# Edits to a minibinder against a bacterial nucleotidyltransferase domain protein

The target was a bacterial polymerase beta nucleotidyltransferase domain-containing protein.

Target sequence: MNYIADKIKHELGKRNIPVLKLILFGSRARGDERADSDWDILAVTGRTVEWKEKREIWFELSSALSEQGLSVDIMIKSDEEFSRDSSDKGKVSYYSCKEGVML

Starting binder sequence: MRRSRRRRRRRMRFRRAFKGIFLELLRFIAELREENGEDNEELDILEEILFRAYEFVWERFYYYWKNGKFEKLV

The two are predicted to dock like this:
């Protein structure tokens, strides 16, 4: 199990947020990444997460992973938001569906 | 160097810088809360604006970072 995925599941689990999917997308999912490429991850959750919770989670994960030399961009969407956004080419959900790899 | 490659490198540098700036701004607000109290309406508003801007940039600009053009928005 990937350290990044474990860390994300741990932080969301502490807050009783069900993780339905963790989707890696972007260059690392396509296999054309450079060594300095970001890890682009979308977490699809079983409940709506308010912006204050999202900010707290984002801040803790970004800080902790940065200390390990990992540049990770994490977006959190509820299952409802993910479904709504999946057909919108202007949204991250569309790209995660198109090229994503389940973690 | 070709113009398209130079523009792509500039876009990628901007993306990294943008994330770094927002991270530092959020850290600065956390320091202000320590000095001025955790419950501060103006800091709440500022944090929400900053976080929403980060989400917008990450979400809507992803196509731009990758392709150098914006996708049509509805």

All structures and binding effects were predicted computationally, and none was measured.

## Trial 1: R15Y/A30D/E47D

In binder helix 1, R15 formed salt bridges with target D38, D40 and D73, while A30 had no stable contact. E47, in helix 2, lay against target W51 and paired with R55. With R15Y/A30D/E47D, the binder was predicted to hold the target more firmly, and it became the parent.

Y15 hydrogen-bonded to target D73, D47 kept the glutamate's contacts, and D30 added a salt bridge to target R55. Extra negative charge beside that arginine may have helped, although no edit was tested alone.

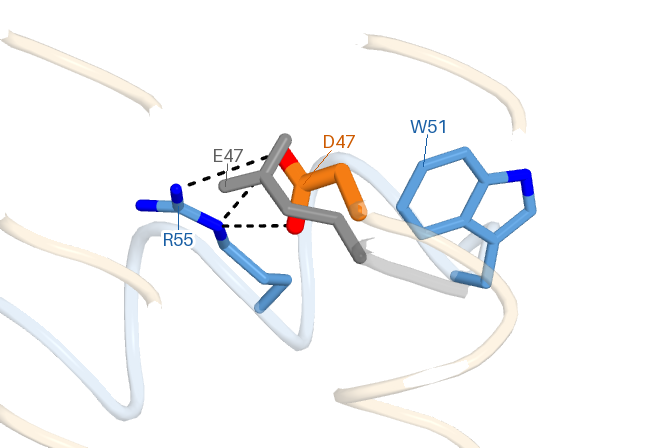
E47D beside target W51 and R55, with the old side chain gray, the new one orange and target residues blue. Dashes in these pictures mark polar contacts in a single prediction; the text follows the consensus of the predictions, so the two can differ.

## Trial 2: L26F

Binder L26, in helix 1, rested against target R55, W58 and F59, and its backbone hydrogen-bonded to R55. The L26F variant's predicted affinity rose above the parent's, and the edit was kept.

F26 touched the same residues without the hydrogen bond. Its larger ring probably fitted this aromatic patch better.

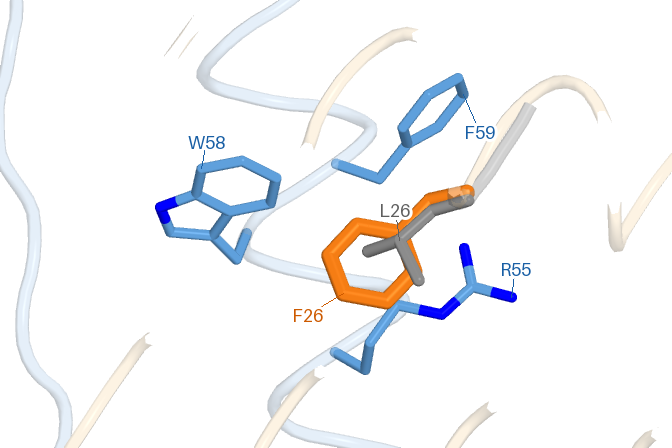
L26F with target R55, W58 and F59.

## Trial 3: R33Y

Binder R33, in helix 1, sat near the like charges of target K52 and R55. Modelled binding after R33Y was about the same, and the parent was retained.

Y33 hydrogen-bonded to target K52, but binder R60 lost contacts with target G90 and K91, possibly offsetting any relief from repulsion.

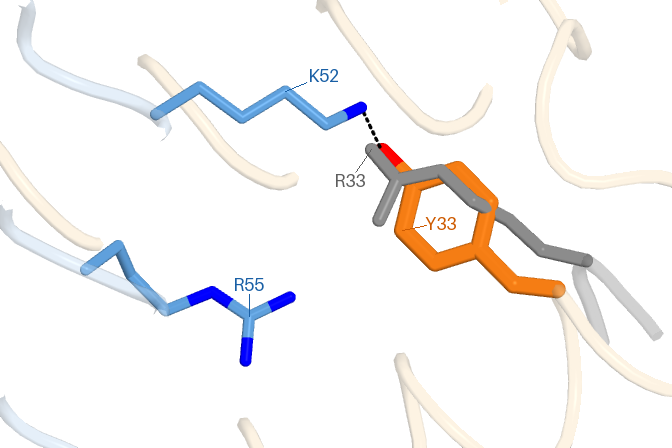
R33Y with target K52 and R55.

## Trial 4: E48V/F51Q/Y63V

Along binder helix 2, E48 touched target W51, F51 lay across target K54, R55 and W58, and Y63 met target Y95. Predicted affinity worsened sharply with E48V/F51Q/Y63V, which was discarded.

The variant could not be placed reliably on the target, so its contacts were unknown. Removing aromatic surface was a plausible cause.

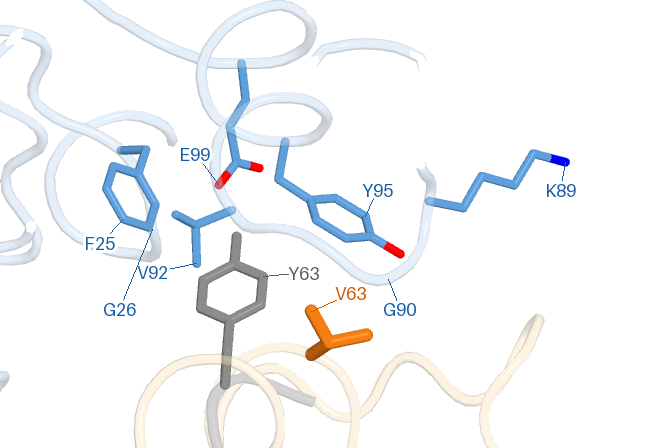
Y63V, laid onto the parent's pose, with target residues including F25, V92 and Y95.

## Trial 5: F51I

This edit replaced only the binder ring that spanned target K54, R55 and W58. With F51I, the binder was predicted to hold the target less firmly, so F51 stayed.

I51 touched target W51 and R55 but no longer K54 or W58. The shorter, branched side chain apparently could not cover the same surface, and a salt bridge from binder E55 to target K54 did not compensate.

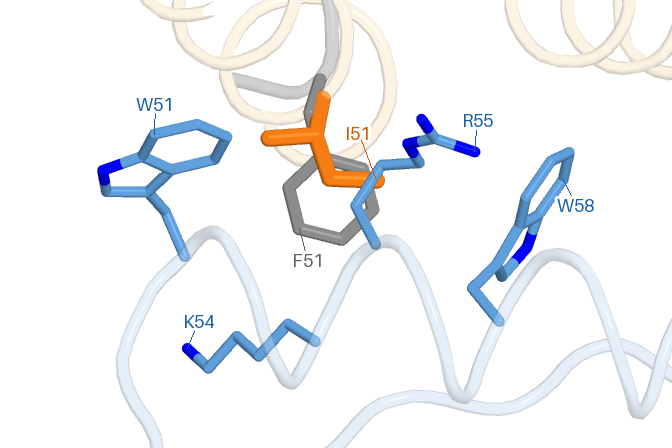
F51I with target W51, K54, R55 and W58.

## Trial 6: E55D/E59Q/N67F

In binder helix 2, E55 grazed target K54 and M75, and N67 grazed target R30. E59 paired with target K77, touched K91 and V92, and hydrogen-bonded to the V92 backbone. The variant's computed affinity sank below the parent's, and it was set aside.

None of the new residues kept a stable contact. E59 had the most to lose, making its replacement the likeliest cause.

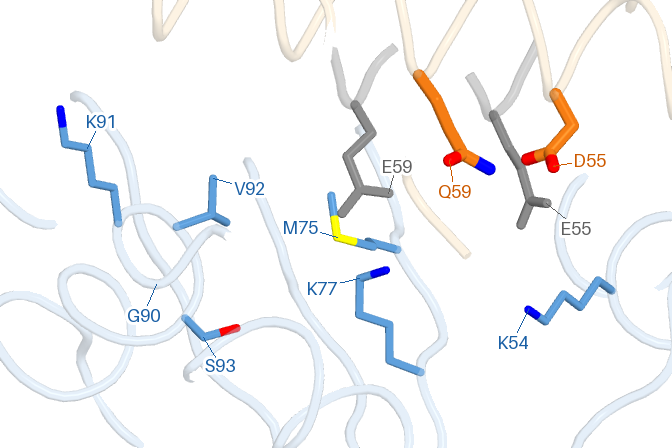
E59Q and E55D with target residues including K54, M75, K77, K91 and V92.

## Trial 7: R16I/I29L/R33F

In binder helix 1, R16 hydrogen-bonded to the backbone of target D36, I29 brushed target R55, and R33 lay near target K52 and R55. Predicted binding after R16I/I29L/R33F was weaker, and the edits were dropped.

I16 and L29 made no lasting contact, and F33 only skimmed target K52. Binder R8 and D44 gained contacts, but losing the R16 hydrogen bond and the salt bridge from binder R60 to target D88 may have mattered more.

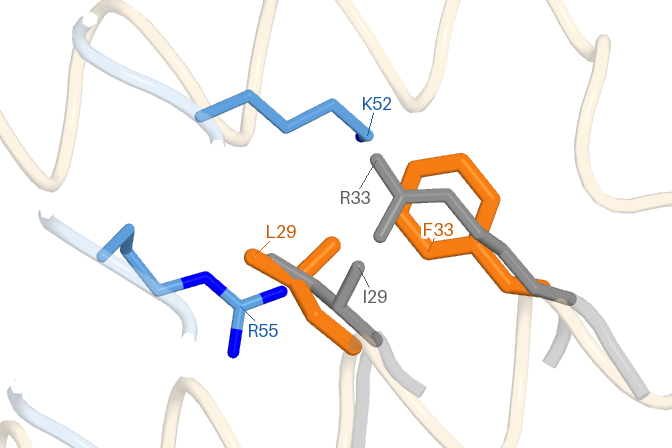
R33F and I29L with target K52 and R55.

## Trial 8: E48D/R52Y/E59I

In binder helix 2, E48 and, marginally, R52 touched target W51, while E59 engaged target K77, K91 and V92. Computed affinity worsened greatly with E48D/R52Y/E59I, and the parent stood.

D48 and Y52 both met target W51, while I59 touched target M75 in place of the glutamate's partners. Binder W58 also lost its packing against target D73 and M75. Disruption around position 59 probably contributed.

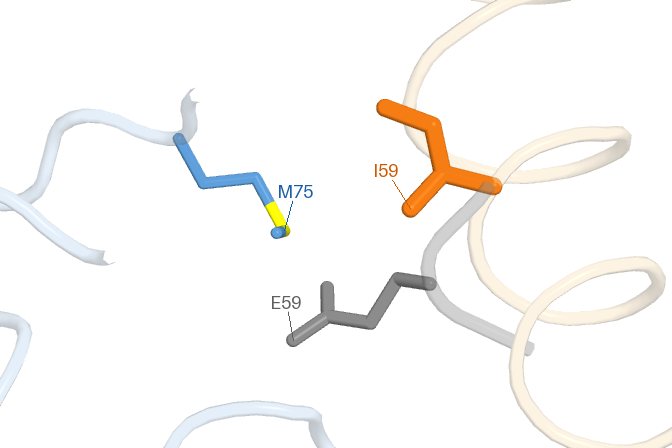
E59I with target M75, the parent laid onto the new pose.

## Trial 9: R33D/Y54L/K66R

Binder R33 faced target K52 and R55. In helix 2, Y54 touched and hydrogen-bonded to target W58, and K66 paired with target D38, D40 and D73. With R33D/Y54L/K66R, the binder was expected to hold the target less firmly and was not adopted.

D33 found no steady partner, and L54 touched target W58 without a hydrogen bond. R66 turned to target Y95 and E99, near R30. The lost polar contacts may have outweighed the new ones.

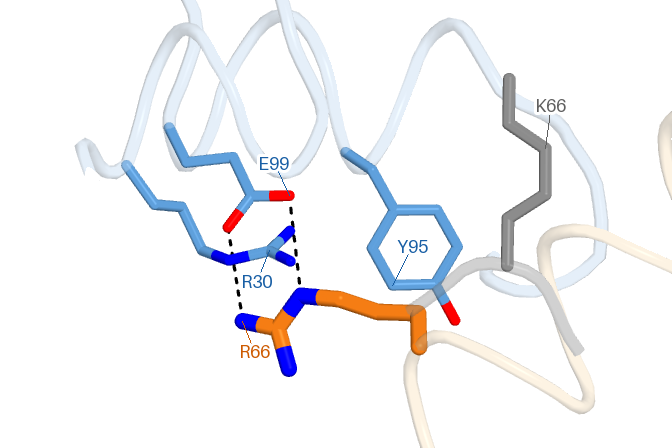
K66R with target R30, Y95 and E99, the parent laid onto the new pose.

## Trial 10: R13K/L23M/E48K

In binder helix 1, R13 had no stable contact and L23 lay against target W58 and F59. E48, in helix 2, touched target W51. The variant's predicted affinity stayed about level with that of the parent, which was retained.

K13 remained free, M23 also reached target S62 and S63, and binder Y54 lost its hydrogen bond. K48 still met target W51, suggesting that this contact depended little on charge.

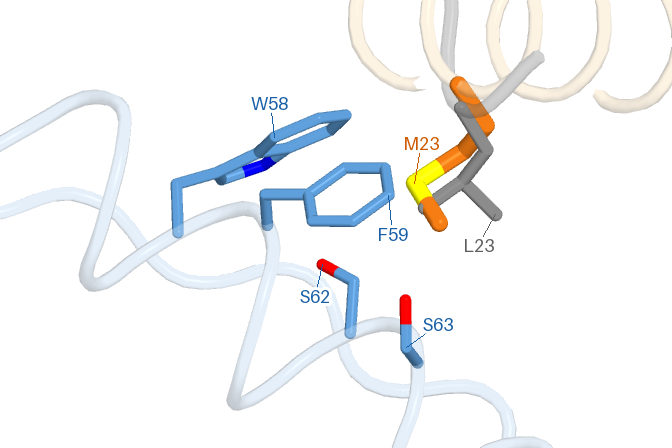
L23M with target W58, F59, S62 and S63.

## Trial 11: Y15K/L23M/R60T

Binder Y15 hydrogen-bonded to target D73, and L23 touched target W58 and F59. R60, in helix 2, paired with target D88 and contacted G90 and K91. Computed binding after Y15K/L23M/R60T was essentially unchanged, and the edits were not kept.

K15 formed salt bridges with target D38, D40 and D73, M23 again reached target S62 and S63, and T60 disengaged. Gains and losses may have cancelled.

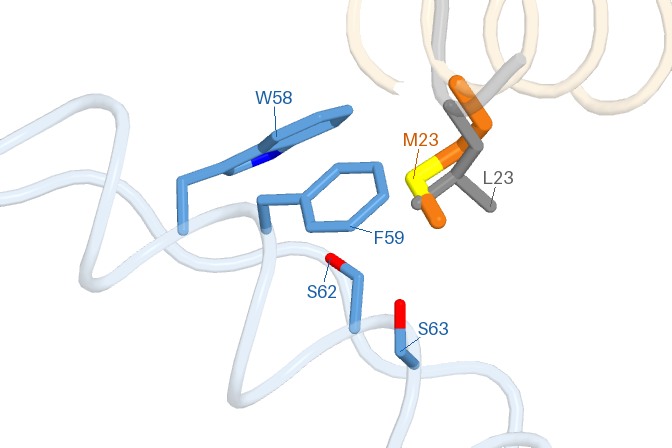
L23M beside target W58, F59, S62 and S63.

## Trial 12: M12E

Binder M12, in helix 1, made only glancing contact with target D38. Predicted affinity was roughly maintained with M12E, leaving the parent in place.

E12 formed a salt bridge with target R34. The cost of bringing a carboxylate near this acidic loop may have balanced the gain.

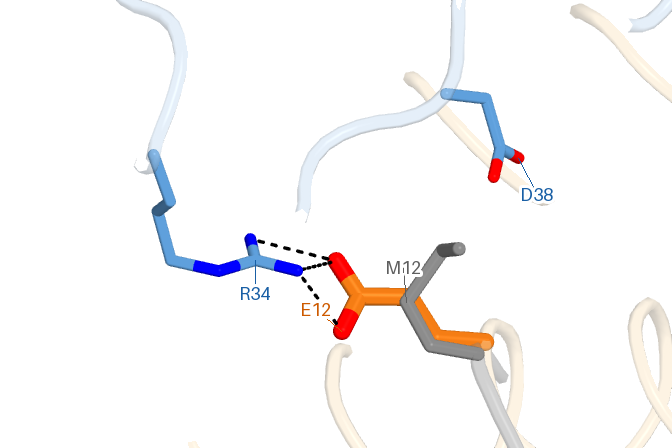
M12E with target R34 and D38.

## Trial 13: E59P

This edit replaced only the binder glutamate that bonded to target K77 and the V92 backbone. With E59P, the modelled binder held the target less firmly, so E59 stayed.

P59 still touched target K91 and V92 but made neither polar bond, and binder R60 lost its salt bridge to target D88. The missing carboxylate probably mattered, though proline could also have strained the helix.

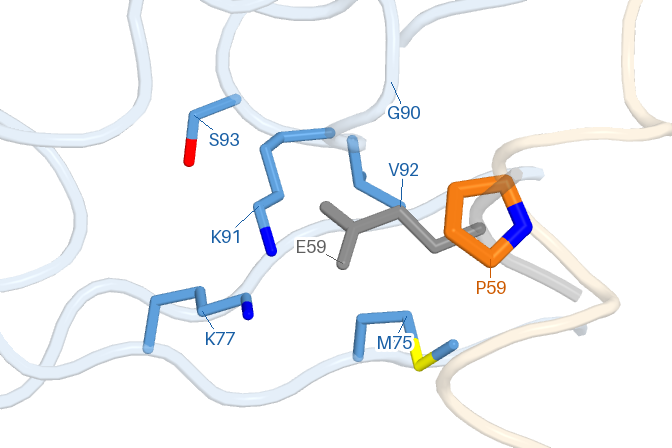
E59P with target residues including K77, K91 and V92.

## Trial 14: Y15N/K66Q/L73T

Binder Y15 contacted target D73, K66 paired with target D38, D40 and D73, and L73, in the binder's C-terminal loop, had no steady partner. The variant's predicted affinity rose far above the parent's, and it became the new parent.

N15 hydrogen-bonded to target D38 and D73, Q66 bonded to target R30 and touched Y95, and T73 met target G90. Binder R11 gained salt bridges to target D40 and D73, while binder R60 lost its polar contacts. A smaller residue at 15 and the departure of K66 may have opened the acidic cluster to R11, but the contributions were not separated.

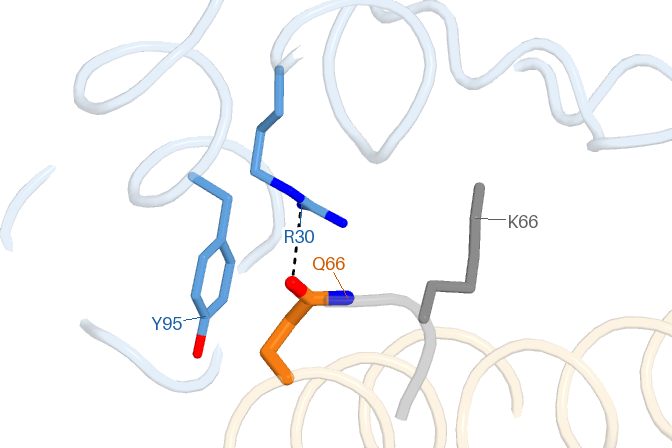
K66Q with target R30 and Y95, the previous parent laid onto the new pose.

## Trial 15: R8L/M12E/Q66R

Early in binder helix 1, R8 grazed target D32 and M12 touched target D36. Q66, in helix 2, contacted target R30 and Y95. Predicted binding after R8L/M12E/Q66R was stronger, and all three edits were carried forward.

L8 settled against target S27, E33 and R34. E12 paired with target R34 and hydrogen-bonded to S37, and R66 paired with target E99 while touching R30 and Y95. Binder R11 also reached target D38. Because M12E alone had been neutral, the gain probably involved the other edits or the changed parent.

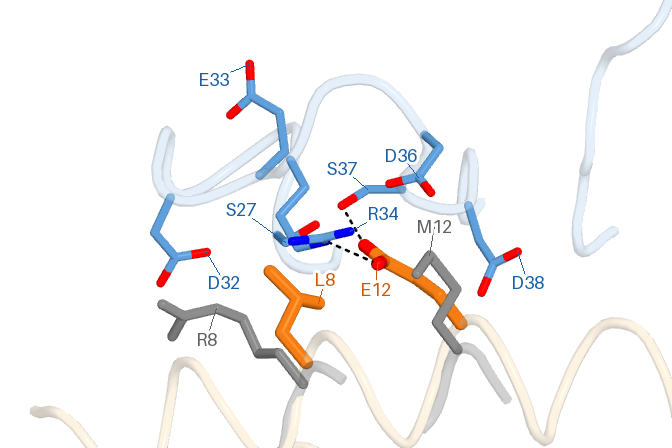
M12E and R8L with target residues including S27, E33, R34, D36 and S37.

## Trial 16: N15K/L23M/Y62T

Binder N15 bonded to target D38 and D73, and L23 touched target W58, F59 and S62. Y62, in helix 2, nestled among target F25, V92 and Y95. Modelled affinity worsened markedly with N15K/L23M/Y62T, which was rejected.

K15 paired with target D40, M23 traded target F59 for S63, and T62 retained only target V92. Binder L8 lost its contacts. K15 and M23 had been tolerated in an earlier parent, pointing tentatively to the missing ring at 62.

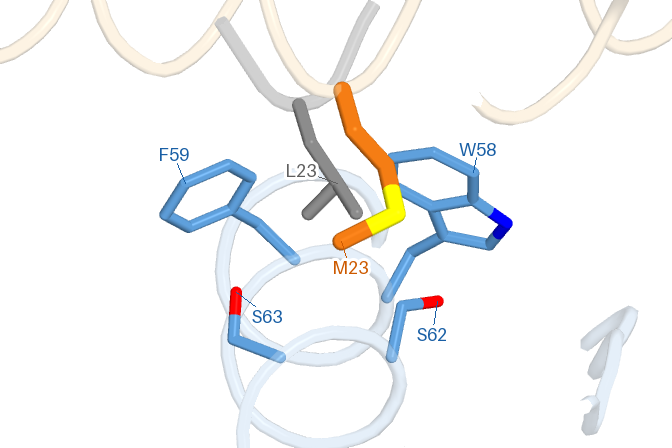
L23M near target W58, F59, S62 and S63.

## Trial 17: W65Y

Binder W65, in helix 2, had no persistent contact with the target. The W65Y variant's expected affinity fell below the parent's, and the tryptophan was kept.

Y65 touched and hydrogen-bonded to target R30, but binder L8 lost target E33 and R34, and binder R11 lost target D38. The local contacts did not explain the decline; tryptophan may have supported the binder's shape.

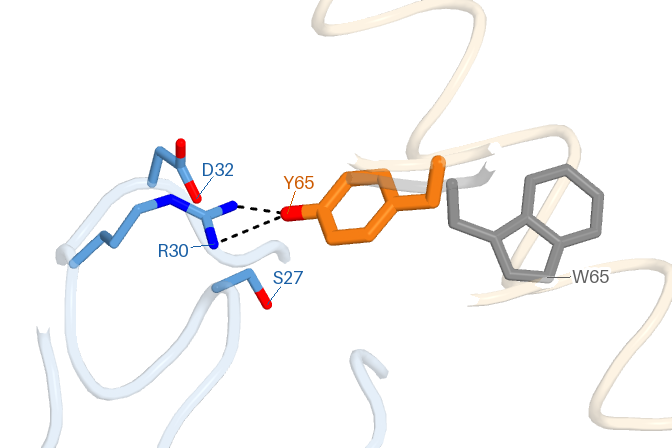
W65Y with target S27, R30 and D32.

## Trial 18: N15I/I29L/Y62L

Binder N15 bonded to target D38 and D73, I29 brushed target R55, and Y62 met target F25, V92 and Y95. Computed binding after N15I/I29L/Y62L was much weaker, and the edits were discarded.

The pose shifted, I15 merely grazed target D38, and binder L8, L29 and L62 were left without firm contacts. Isoleucine cannot hydrogen-bond through its side chain and leucine lacks a ring, so the edits at 15 and 62 probably both contributed.

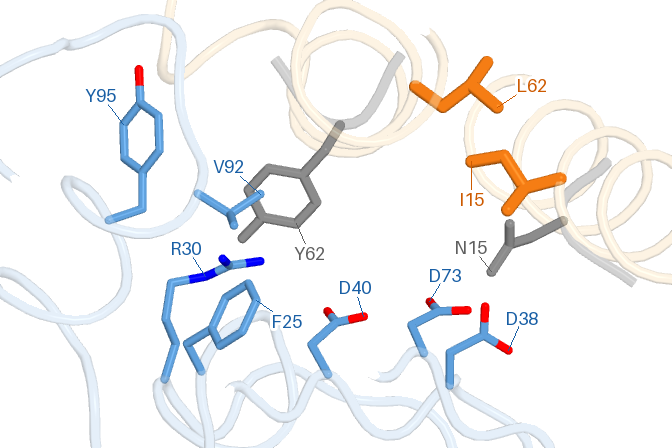
Y62L and N15I with target residues including F25, D38, D73, V92 and Y95.

## Trial 19: E48S/E59M/R66P

In binder helix 2, E48 hydrogen-bonded to target W51, E59 paired with target K77, and R66 paired with target E99. With E48S/E59M/R66P, the binder was predicted to hold the target far less firmly, and the parent was retained.

S48 touched target W51 and M59 touched target M75 and V92, both without polar bonds, while P66 disengaged. Binder L8 and R11 also lost contacts. Lost salt bridges and a proline within the helix were plausible causes.

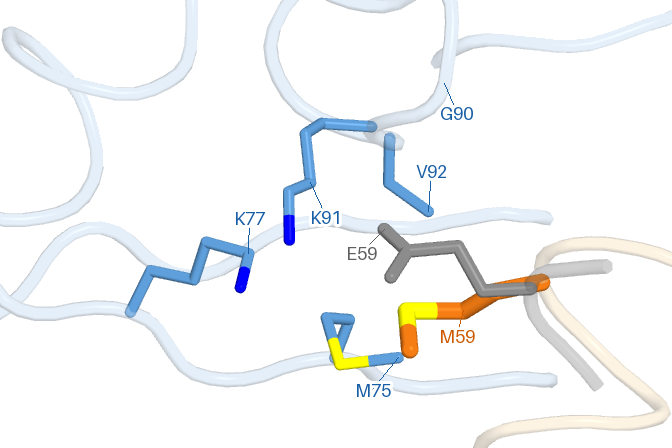
E59M with target M75, K77, G90, K91 and V92.

## Final design

The best design came from trial 15 and carried R8L/M12E/R15N/L26F/A30D/E47D/K66R/L73T. It was predicted to bind far more strongly than the starting binder, with a confidently modelled interface.

Final binder sequence: MRRSRRRLRRRERFNRAFKGIFLELFRFIDELREENGEDNEELDILDEILFRAYEFVWERFYYYWRNGKFEKTV

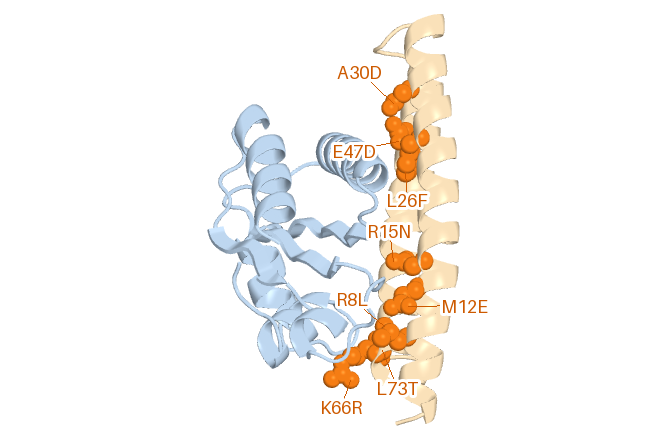
The final complex, with the target pale blue, the binder pale orange and side chains that differ from the start as orange spheres.

## What the predictions favored

The predictions favored aromatic rings at binder positions 26 and 51, against target R55 and W58; single edits supported phenylalanine at both. They also favored glutamate at 59, facing target K77 and the V92 backbone, and tyrosine at 62, among target F25, V92 and Y95. Every variant replacing either fared worse, though mostly alongside other edits.

Evidence for the other polar contacts came from combined edits. The favored arrangement placed binder D30 and D47 by target R55, and binder R11 and the small, polar N15 at the cluster of target D38, D40 and D73. Hydrophobic L8 and acidic E12 of the binder met the loop around target R34, binder R66 faced target E99, and binder T73 touched target G90.

Binder positions 23 and 48 tolerated some change, and position 33 accepted tyrosine. The predictions argued against aliphatic or small replacements for the interface rings, proline in helix 2, loss of the carboxylate at 59, and tyrosine in place of binder W65.